A binder for this site has to cover a patch of aliphatic side chains while accommodating the arginines, lysines and acids around its rim. The target is the RCK N-terminal domain of YbaL, a putative cation/proton antiporter from Escherichia coli. All structures and binding effects here are computed, and experiments might show something different.

Target sequence: CNHALLVGYGRVGSLLGEKLLASDIPLVVIETSRTRVDELRERGVRAVLGNAANEEIMQLAHLECAKWLILTIPNGYEAGEIVASARAKNPDIEIIARAHYDDEVAYITERGANQVVM

Starting minibinder, 65 residues: SKAKSLKKHIKTMKNLREIQRMIMETERKIAAGPTREADERLEDLIFVAIIFRRVAKKTLHDYQN

Predicted structure:
Amino acid sequence: CNHALLVGYGRVGSLLGEKLLASDIPLVVIETSRTRVDELRERGVRAVLGNAANEEIMQLAHLECAKWLILTIPNGYEAGEIVASARAKNPDIEIIARAHYDDEVAYITERGANQVVM
Amino acid sequence: SKAKSLKKHIKTMKNLREIQRMIMETERKIAAGPTREADERLEDLIFVAIIFRRVAKKTLHDYQN
Repeated sequence: CNHALLVGYGRVGSLLGEKLLASDIPLVVIETSRTRVDELRERGVRAVLGNAANEEIMQLAHLECAKWLILTIPNGYEAGEIVASARAKNPDIEIIARAHYDDEVAYITERGANQVVM
Repeated sequence: SKAKSLKKHIKTMKNLREIQRMIMETERKIAAGPTREADERLEDLIFVAIIFRRVAKKTLHDYQN
């Protein structure tokens, strides 16, 4: 609880996640790559293998009591779906997503993100 | 506890300052010779800085309350 929930641990996600860990911010990572999950777990970082659009995966990540949801996945429409699902389950969570195209920004914002960053 | 909240805020601010230094370094590199890699790194760091400013607001609030 009161953790940062980080979806994606690629180039951007790992840069952010390593800084969050260095700040002693509690962190749970959601990743679809078994390799990345295994590497994180070996270092003692909480990681859940799965797709964040899946409610069971978010339940394992304790979405209901997380403080932040940060999305670094490349597909903005998938990010928007995750945002909508997450907002429904945790109305107070602060949701920040990265987007790469202007239409994605509007879509993700309408779904309930607090901030979308290009 | 208040002590734990302060420690977390201090670490968060330290890391934010480090991110800001990395941004400035990348900006100087781009000024000397733009590359796709440097442009992408700057965008990544700006995103991370935005996140950390929001995190720092929360850690400050947690310490003060």

The binder's second helix lays Phe47, Val48 and Ile51 across the patch, which includes target Val12, Leu16, Ile70 and Ile96. Its first helix runs along the edge formed by target Lys19, Ser23, Asp24 and Ile25. Mutations are always in the binder, and each mutant is built on and compared with the current lead, initially this design.

The first mutant combines Ile19 to Gln, Phe47 to Tyr and Val48 to Met. On the target, Ile19 touches Lys19, Val48 meets Leu15 and Leu16, and Phe47 sits among Val12, Ile70, Thr72, Arg98 and Val117. Predicted affinity falls sharply. The mutant cannot be placed reliably, so its contacts are unknown. A buried hydroxyl or a longer side chain could disrupt the central packing, but no single mutation can be blamed.

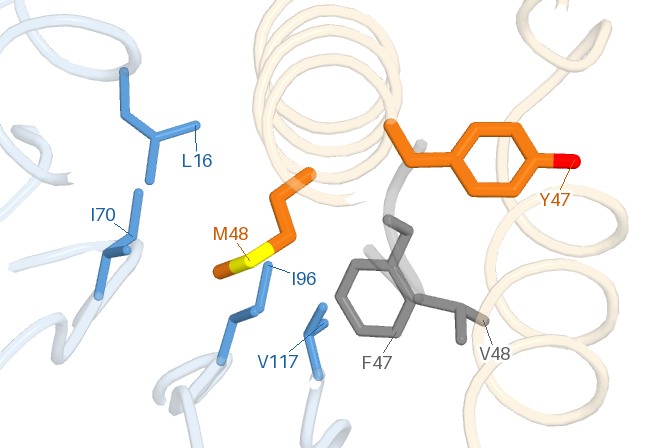
Phe47 to Tyr and Val48 to Met near target Leu16, Ile70, Ile96 and Val117, with the old binder overlaid on the new pose, old side chains gray, new ones orange and target residues blue. The close-ups each come from a single predicted structure, whose polar contacts are dashed; only those that persist from model to model count as bonds in the text.

Lys58 to Arg changes a second-helix residue lying against target Lys67 and Trp68. The swap is predicted to be harmless, with no gain. Arginine keeps both contacts and, like lysine, puts a positive charge near Lys67.

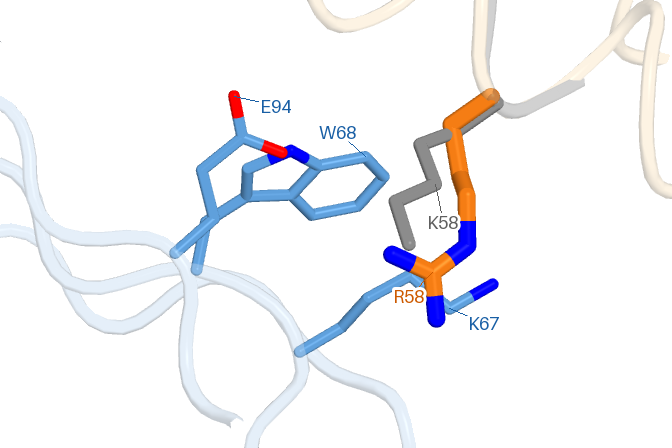
Lys58 to Arg beside target Lys67, Trp68 and Glu94.

Ile50 to Val shortens a side chain that rests on target Val117, in a strand. This mutation is expected to help, and the mutant becomes the current lead. Valine touches the same residue, so the contacts do not explain the gain, though the smaller group may fit more easily.

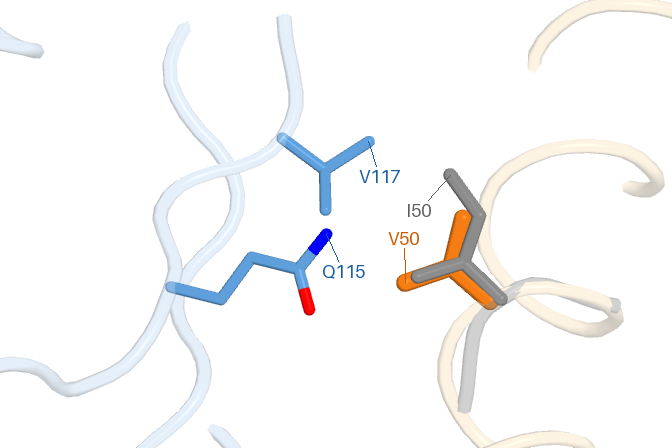
Ile50 to Val beside target Gln115 and Val117.

Lys11 to Leu comes with Val50 to Thr. Lys11 touches target Ser23 and forms a salt bridge with Asp24, while Val50 meets target Val117. The mutant scores level with the current lead and is not kept. Leu11 retains only Ser23, and Thr50, similar in shape to valine, still reaches Val117. The salt bridge appears dispensable.

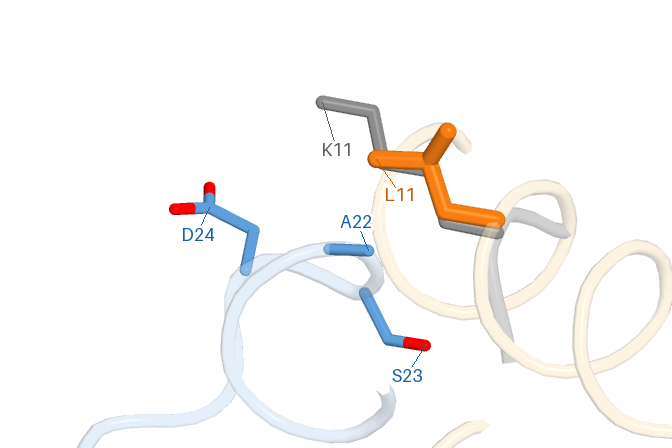
Lys11 to Leu near target Ala22, Ser23 and Asp24.

The next mutant carries Lys8 to His, Met22 to Val and Asp44 to Tyr. On the target, Lys8 touches Ile25, Met22 grazes Lys19, and Asp44 pairs with Arg11 and Arg98 beside Val12. The set is computed to be strongly unfavorable. His8 gains a hydrogen bond to the target's Asp24 backbone, and Val22 has no lasting contact. Tyr44 lies against both arginines without balancing their charge, a plausible cause that this combination cannot isolate.

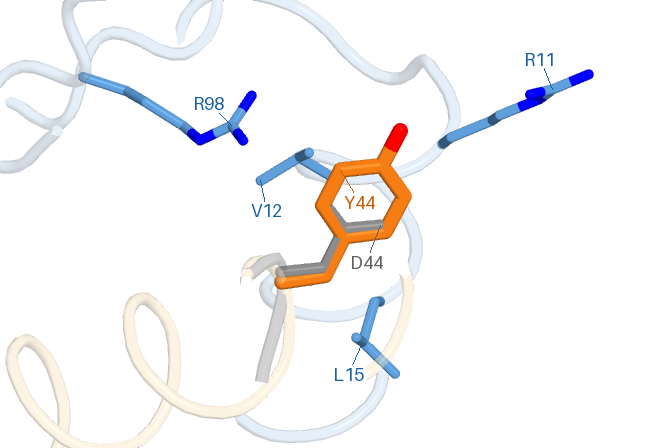
Asp44 to Tyr among target Arg11, Val12, Leu15 and Arg98.

Lys7 to Arg, Lys11 to Leu and Ile51 to Val are tried together. Lys7 has no stable partner, Lys11 meets target Ser23 and Asp24, and Ile51 sits on target Leu16, Ile70 and Ile96. Predicted affinity rises, and all three are carried forward. Arg7 takes over the salt bridge to Asp24, Leu11 and Val51 keep their predecessors' neighbors, and binder Val50 now reaches target Gln115. The relocated charge pair or an easier central fit could be responsible.

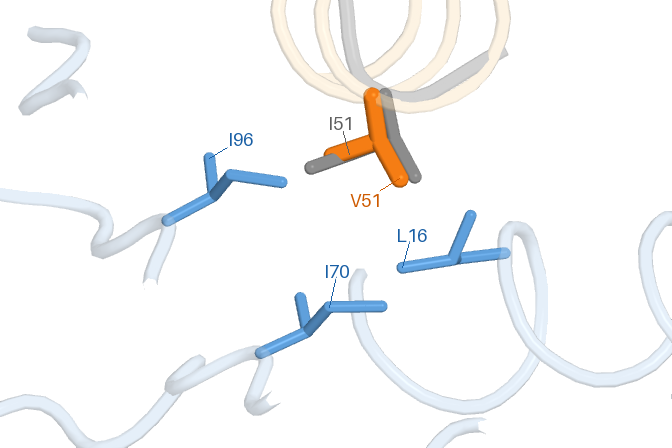
Ile51 to Val against target Leu16, Ile70 and Ile96.

Lys58 to Arg is made on this new background, where the lysine touches only target Trp68. Predicted affinity holds steady, and lysine stays. Arginine adds contact with target Lys67, perhaps offset by their like charges.

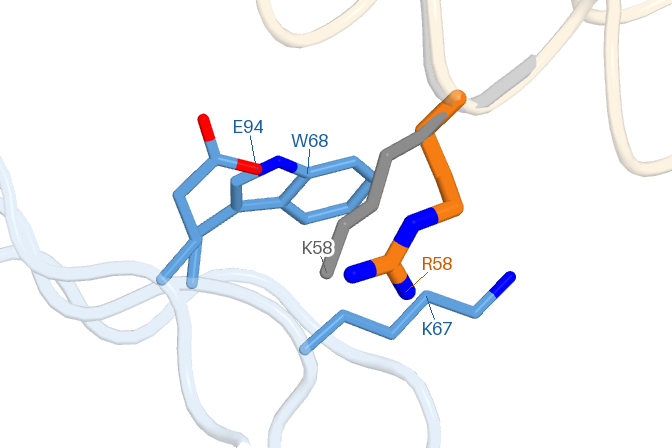
Lys58 to Arg with target Lys67, Trp68 and Glu94.

Thr12 to Leu and Glu40 to Arg alter peripheral residues: Thr12 brushes target Ser23 and Ile25, and Glu40 just reaches target Arg11. The pair is expected to hurt. Leu12 settles against Ser23 and Ile25, while binder Phe52 loses touch with Ser23. Arg40 brings positive charge up to Arg11, so repulsion there or crowding by the leucine may explain the loss.

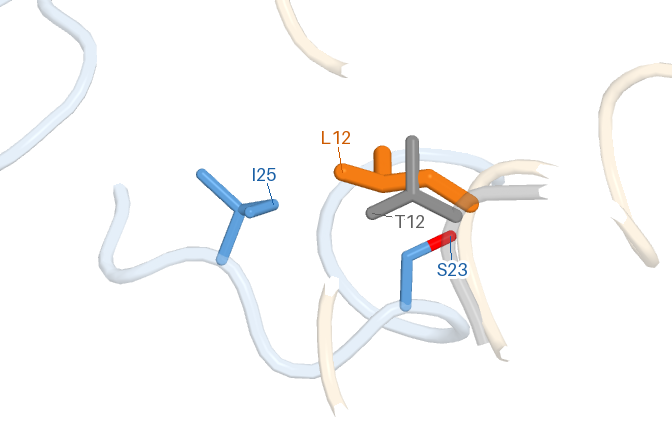
Thr12 to Leu beside target Ser23 and Ile25.

Lys8 to Gln is paired with Phe52 to Leu. Lys8 now only skims target Ser23, Asp24 and Pro26, whereas Phe52 spreads over target Leu16, Lys19, Leu20 and Ser23. This mutant scores above the current lead and replaces it. Gln8 hydrogen-bonds to the backbone of target Asp24 and lies against Ile25. Leu52 keeps only Lys19, and binder Leu45 leaves target Leu15. The new hydrogen bond may outweigh the lost packing, or removing the ring may relieve crowding.

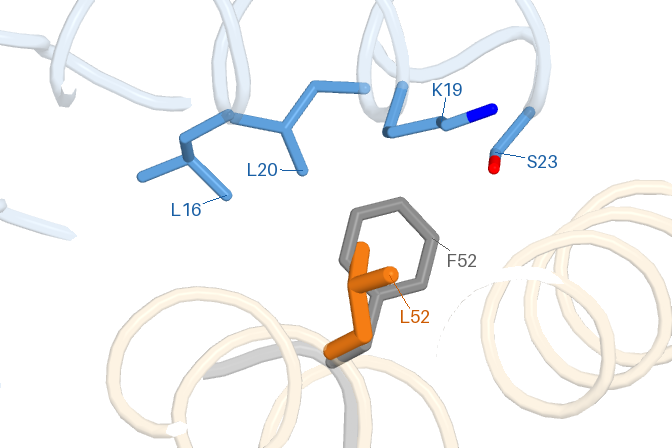
Phe52 to Leu near target Leu16, Lys19, Leu20 and Ser23.

Asn15 to Gln lengthens a first-helix amide that touches target Lys19 and hydrogen-bonds to Ser23. It is computed to be neutral and is not adopted. Gln15 bonds to Lys19 instead and touches target Ala22, apparently an even trade, although binder Glu43 also loses its salt bridge to target Arg98.

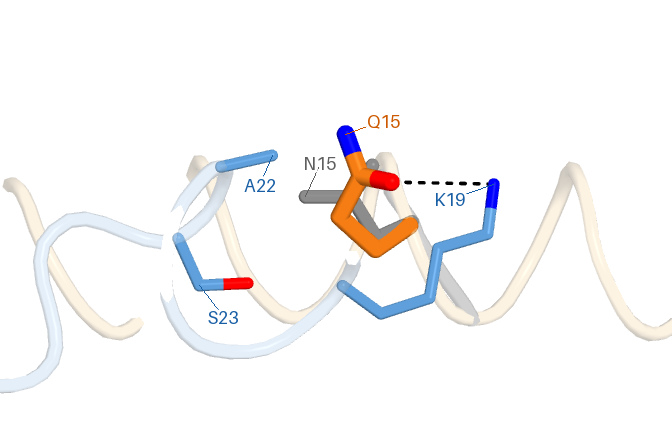
Asn15 to Gln beside target Lys19, Ala22 and Ser23.

Another mutant joins Ala38 to Leu and Asp39 to Asn, both at positions without steady target contact, with Lys58 to Arg, beside target Lys67 and Trp68. Predicted affinity is essentially unchanged, and the current lead stands. Leu38 and Asn39 remain off the interface and Arg58 keeps the same neighbors, which probably explains the small effect.

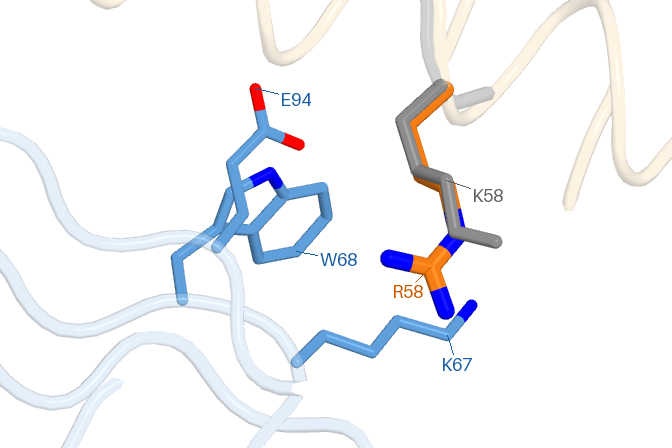
Lys58 to Arg near target Lys67, Trp68 and Glu94.

Phe47 to Met, Val48 to Ala and Arg54 to Tyr all fall on the second helix. Phe47 and Val48 cover the central patch, while Arg54 pairs with target Glu94, hydrogen-bonds to Gln115 and touches Ile96. Together they are predicted to be harmless, but are not kept. On the target, Met47 reaches Val12, Leu16, Ile96, Arg98 and Val117, Ala48 retains Leu15, and Tyr54 bonds to the Asn114 backbone. Flexible methionine may compensate for alanine by covering Leu16.

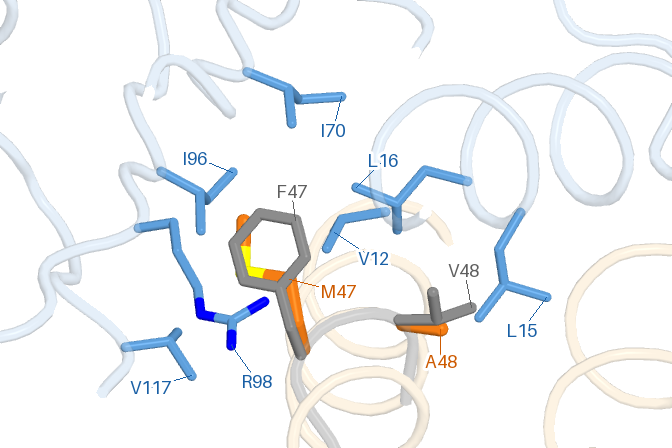
Phe47 to Met and Val48 to Ala among target Val12, Leu15, Leu16, Ile70, Ile96, Arg98 and Val117.

Met22 to Arg, Val50 to Thr and Lys58 to Ser follow. Met22 has no regular partner, Val50 touches target Gln115 and Val117, and Lys58 meets target Lys67 and Trp68. The mutant scores alongside the current lead, which stays. Thr50 keeps Val117, Ser58 hydrogen-bonds to Lys67, and Arg22 approaches the like-charged target Lys19. Small gains and losses may cancel.

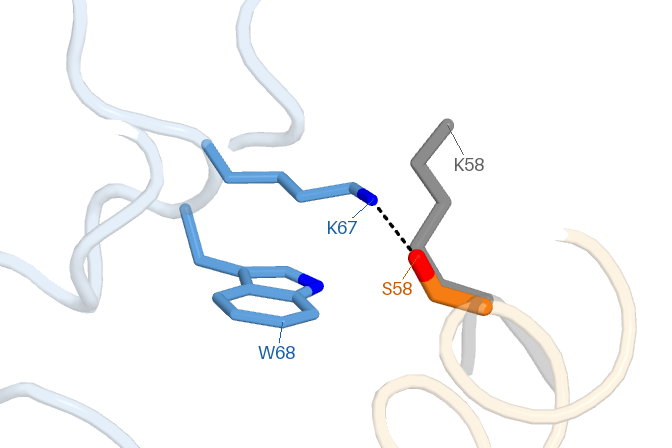
Lys58 to Ser beside target Lys67 and Trp68.

Leu11 to Gln and Thr12 to Asn, both near target Ser23, accompany Arg54 to Asn, at the salt bridge with target Glu94. The combination is expected neither to help nor to hurt, and is set aside. Gln11 still touches Ser23, Asn12 hydrogen-bonds to it, and Asn54 bonds to target Trp68 and Glu94. These bonds may make up for losing both that salt bridge and the one from binder Arg7 to target Asp24.

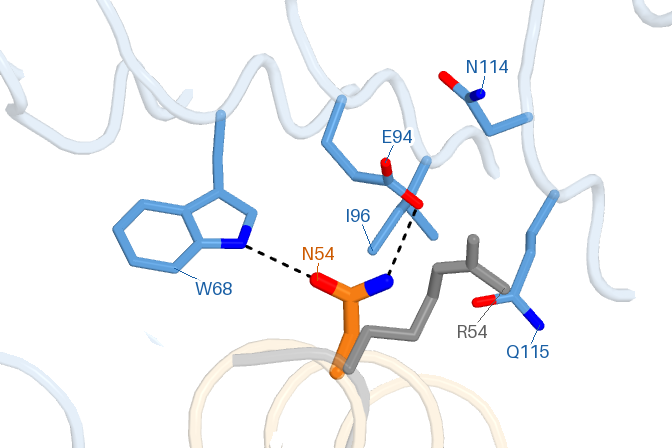
Arg54 to Asn among target Trp68, Glu94, Ile96, Asn114 and Gln115.

Ile10 to Glu changes a residue off the interface, and Glu40 to Gln one in glancing contact with target Arg11. Predicted affinity hardly moves, so neither is retained. Glu10 finds no partner, and Gln40 rests against Arg11, suggesting that position 40 does not need an acid.

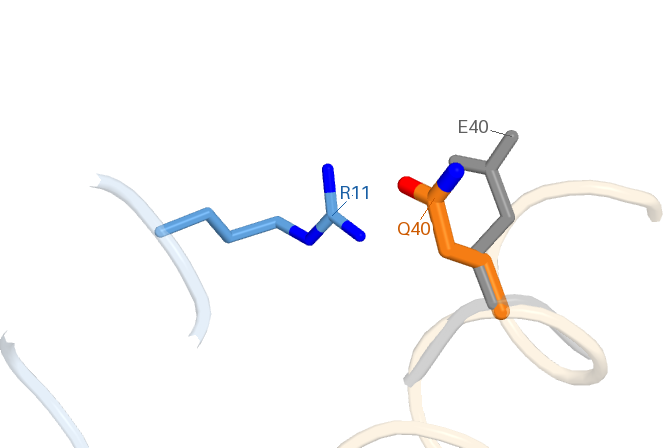
Glu40 to Gln beside target Arg11.

Thr12 to Asn is combined with Asp44 to Met and Val55 to Trp. On the target, Thr12 skims Ser23 and Ile25, Asp44 bridges Arg11 and Arg98, and Val55 touches Ile25 and Trp68. This mutant is predicted to be very harmful. Asn12 again bonds to Ser23, Met44 offers packing in place of salt bridges, and Trp55 extends to target Ala4 and Leu20. Binder Gln8 loses its hydrogen bond to the target backbone. Lost charge pairing would fit the Tyr44 result too, though tryptophan's bulk may also contribute.

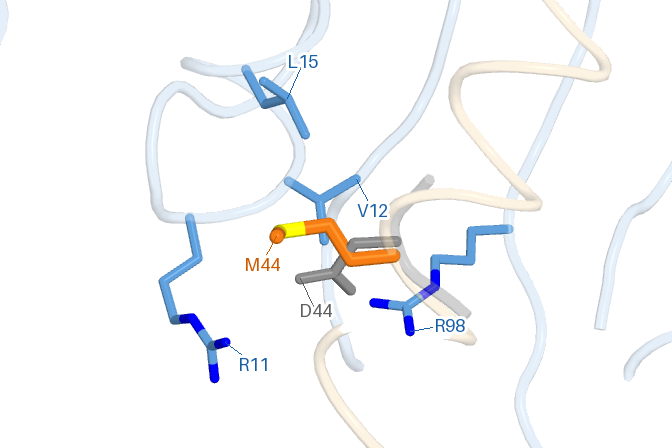
Asp44 to Met among target Arg11, Val12, Leu15 and Arg98.

Asn15 to Gln, Val50 to Thr and Lys58 to Ser are brought together. On the target, Asn15 meets Lys19 and Ser23, Val50 meets Gln115 and Val117, and Lys58 meets Lys67 and Trp68. The computed effect is negligible, and the current lead remains. Gln15 bonds to Lys19, Thr50 stays on Val117 and Ser58 bonds to Lys67, consistent with the tolerance seen earlier at these positions.

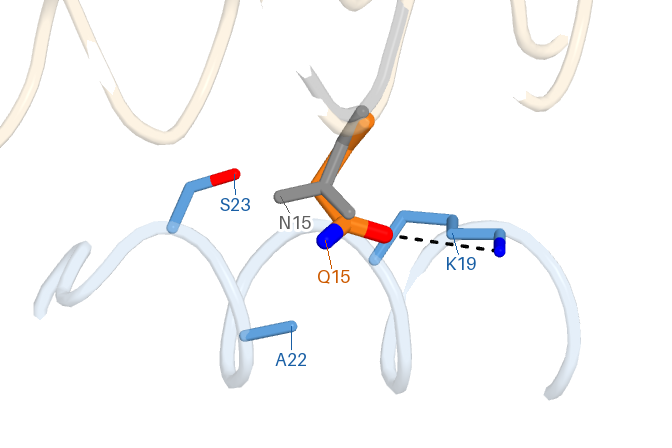
Asn15 to Gln near target Lys19, Ala22 and Ser23.

The best design of the series carries Lys7 to Arg, Lys8 to Gln, Lys11 to Leu, Ile50 to Val, Ile51 to Val and Phe52 to Leu. It scores far above the starting design, and its interface is predicted with confidence.

Final sequence: SKAKSLRQHILTMKNLREIQRMIMETERKIAAGPTREADERLEDLIFVAVVLRRVAKKTLHDYQN

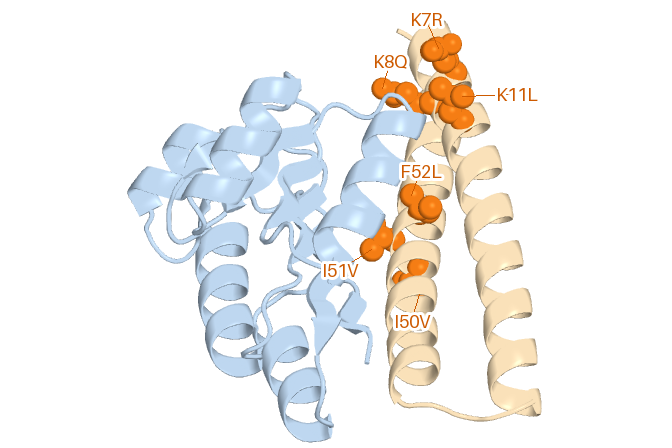
The whole final complex, with the target pale blue, the binder pale orange and side chains that differ from the start as orange spheres.

The predictions favor a hydrophobic second-helix face of moderate bulk, with binder Phe47 accompanied by valines at 48, 50, 51 and 55 and leucine at 52. Only the benefit of Val50 is shown in isolation, and Met47 with Ala48 is tolerated in one combination. At the rim, they favor Asp44 paired with target Arg11 and Arg98, and a first helix presenting Arg7, Gln8 and Leu11 to the target's Ser23 to Ile25 edge. Binder positions 15, 54 and 58 accept other side chains that can form hydrogen bonds.

The changes to avoid are each inferred from combined mutations: replacing Asp44 with a large uncharged residue, introducing Tyr47 and Met48 alongside Gln19, placing tryptophan at 55, and pairing Leu12 with an arginine at 40, next to target Arg11. Overall, the predictions favor compact packing in the center and complementary polar groups around it over simply adding bulk.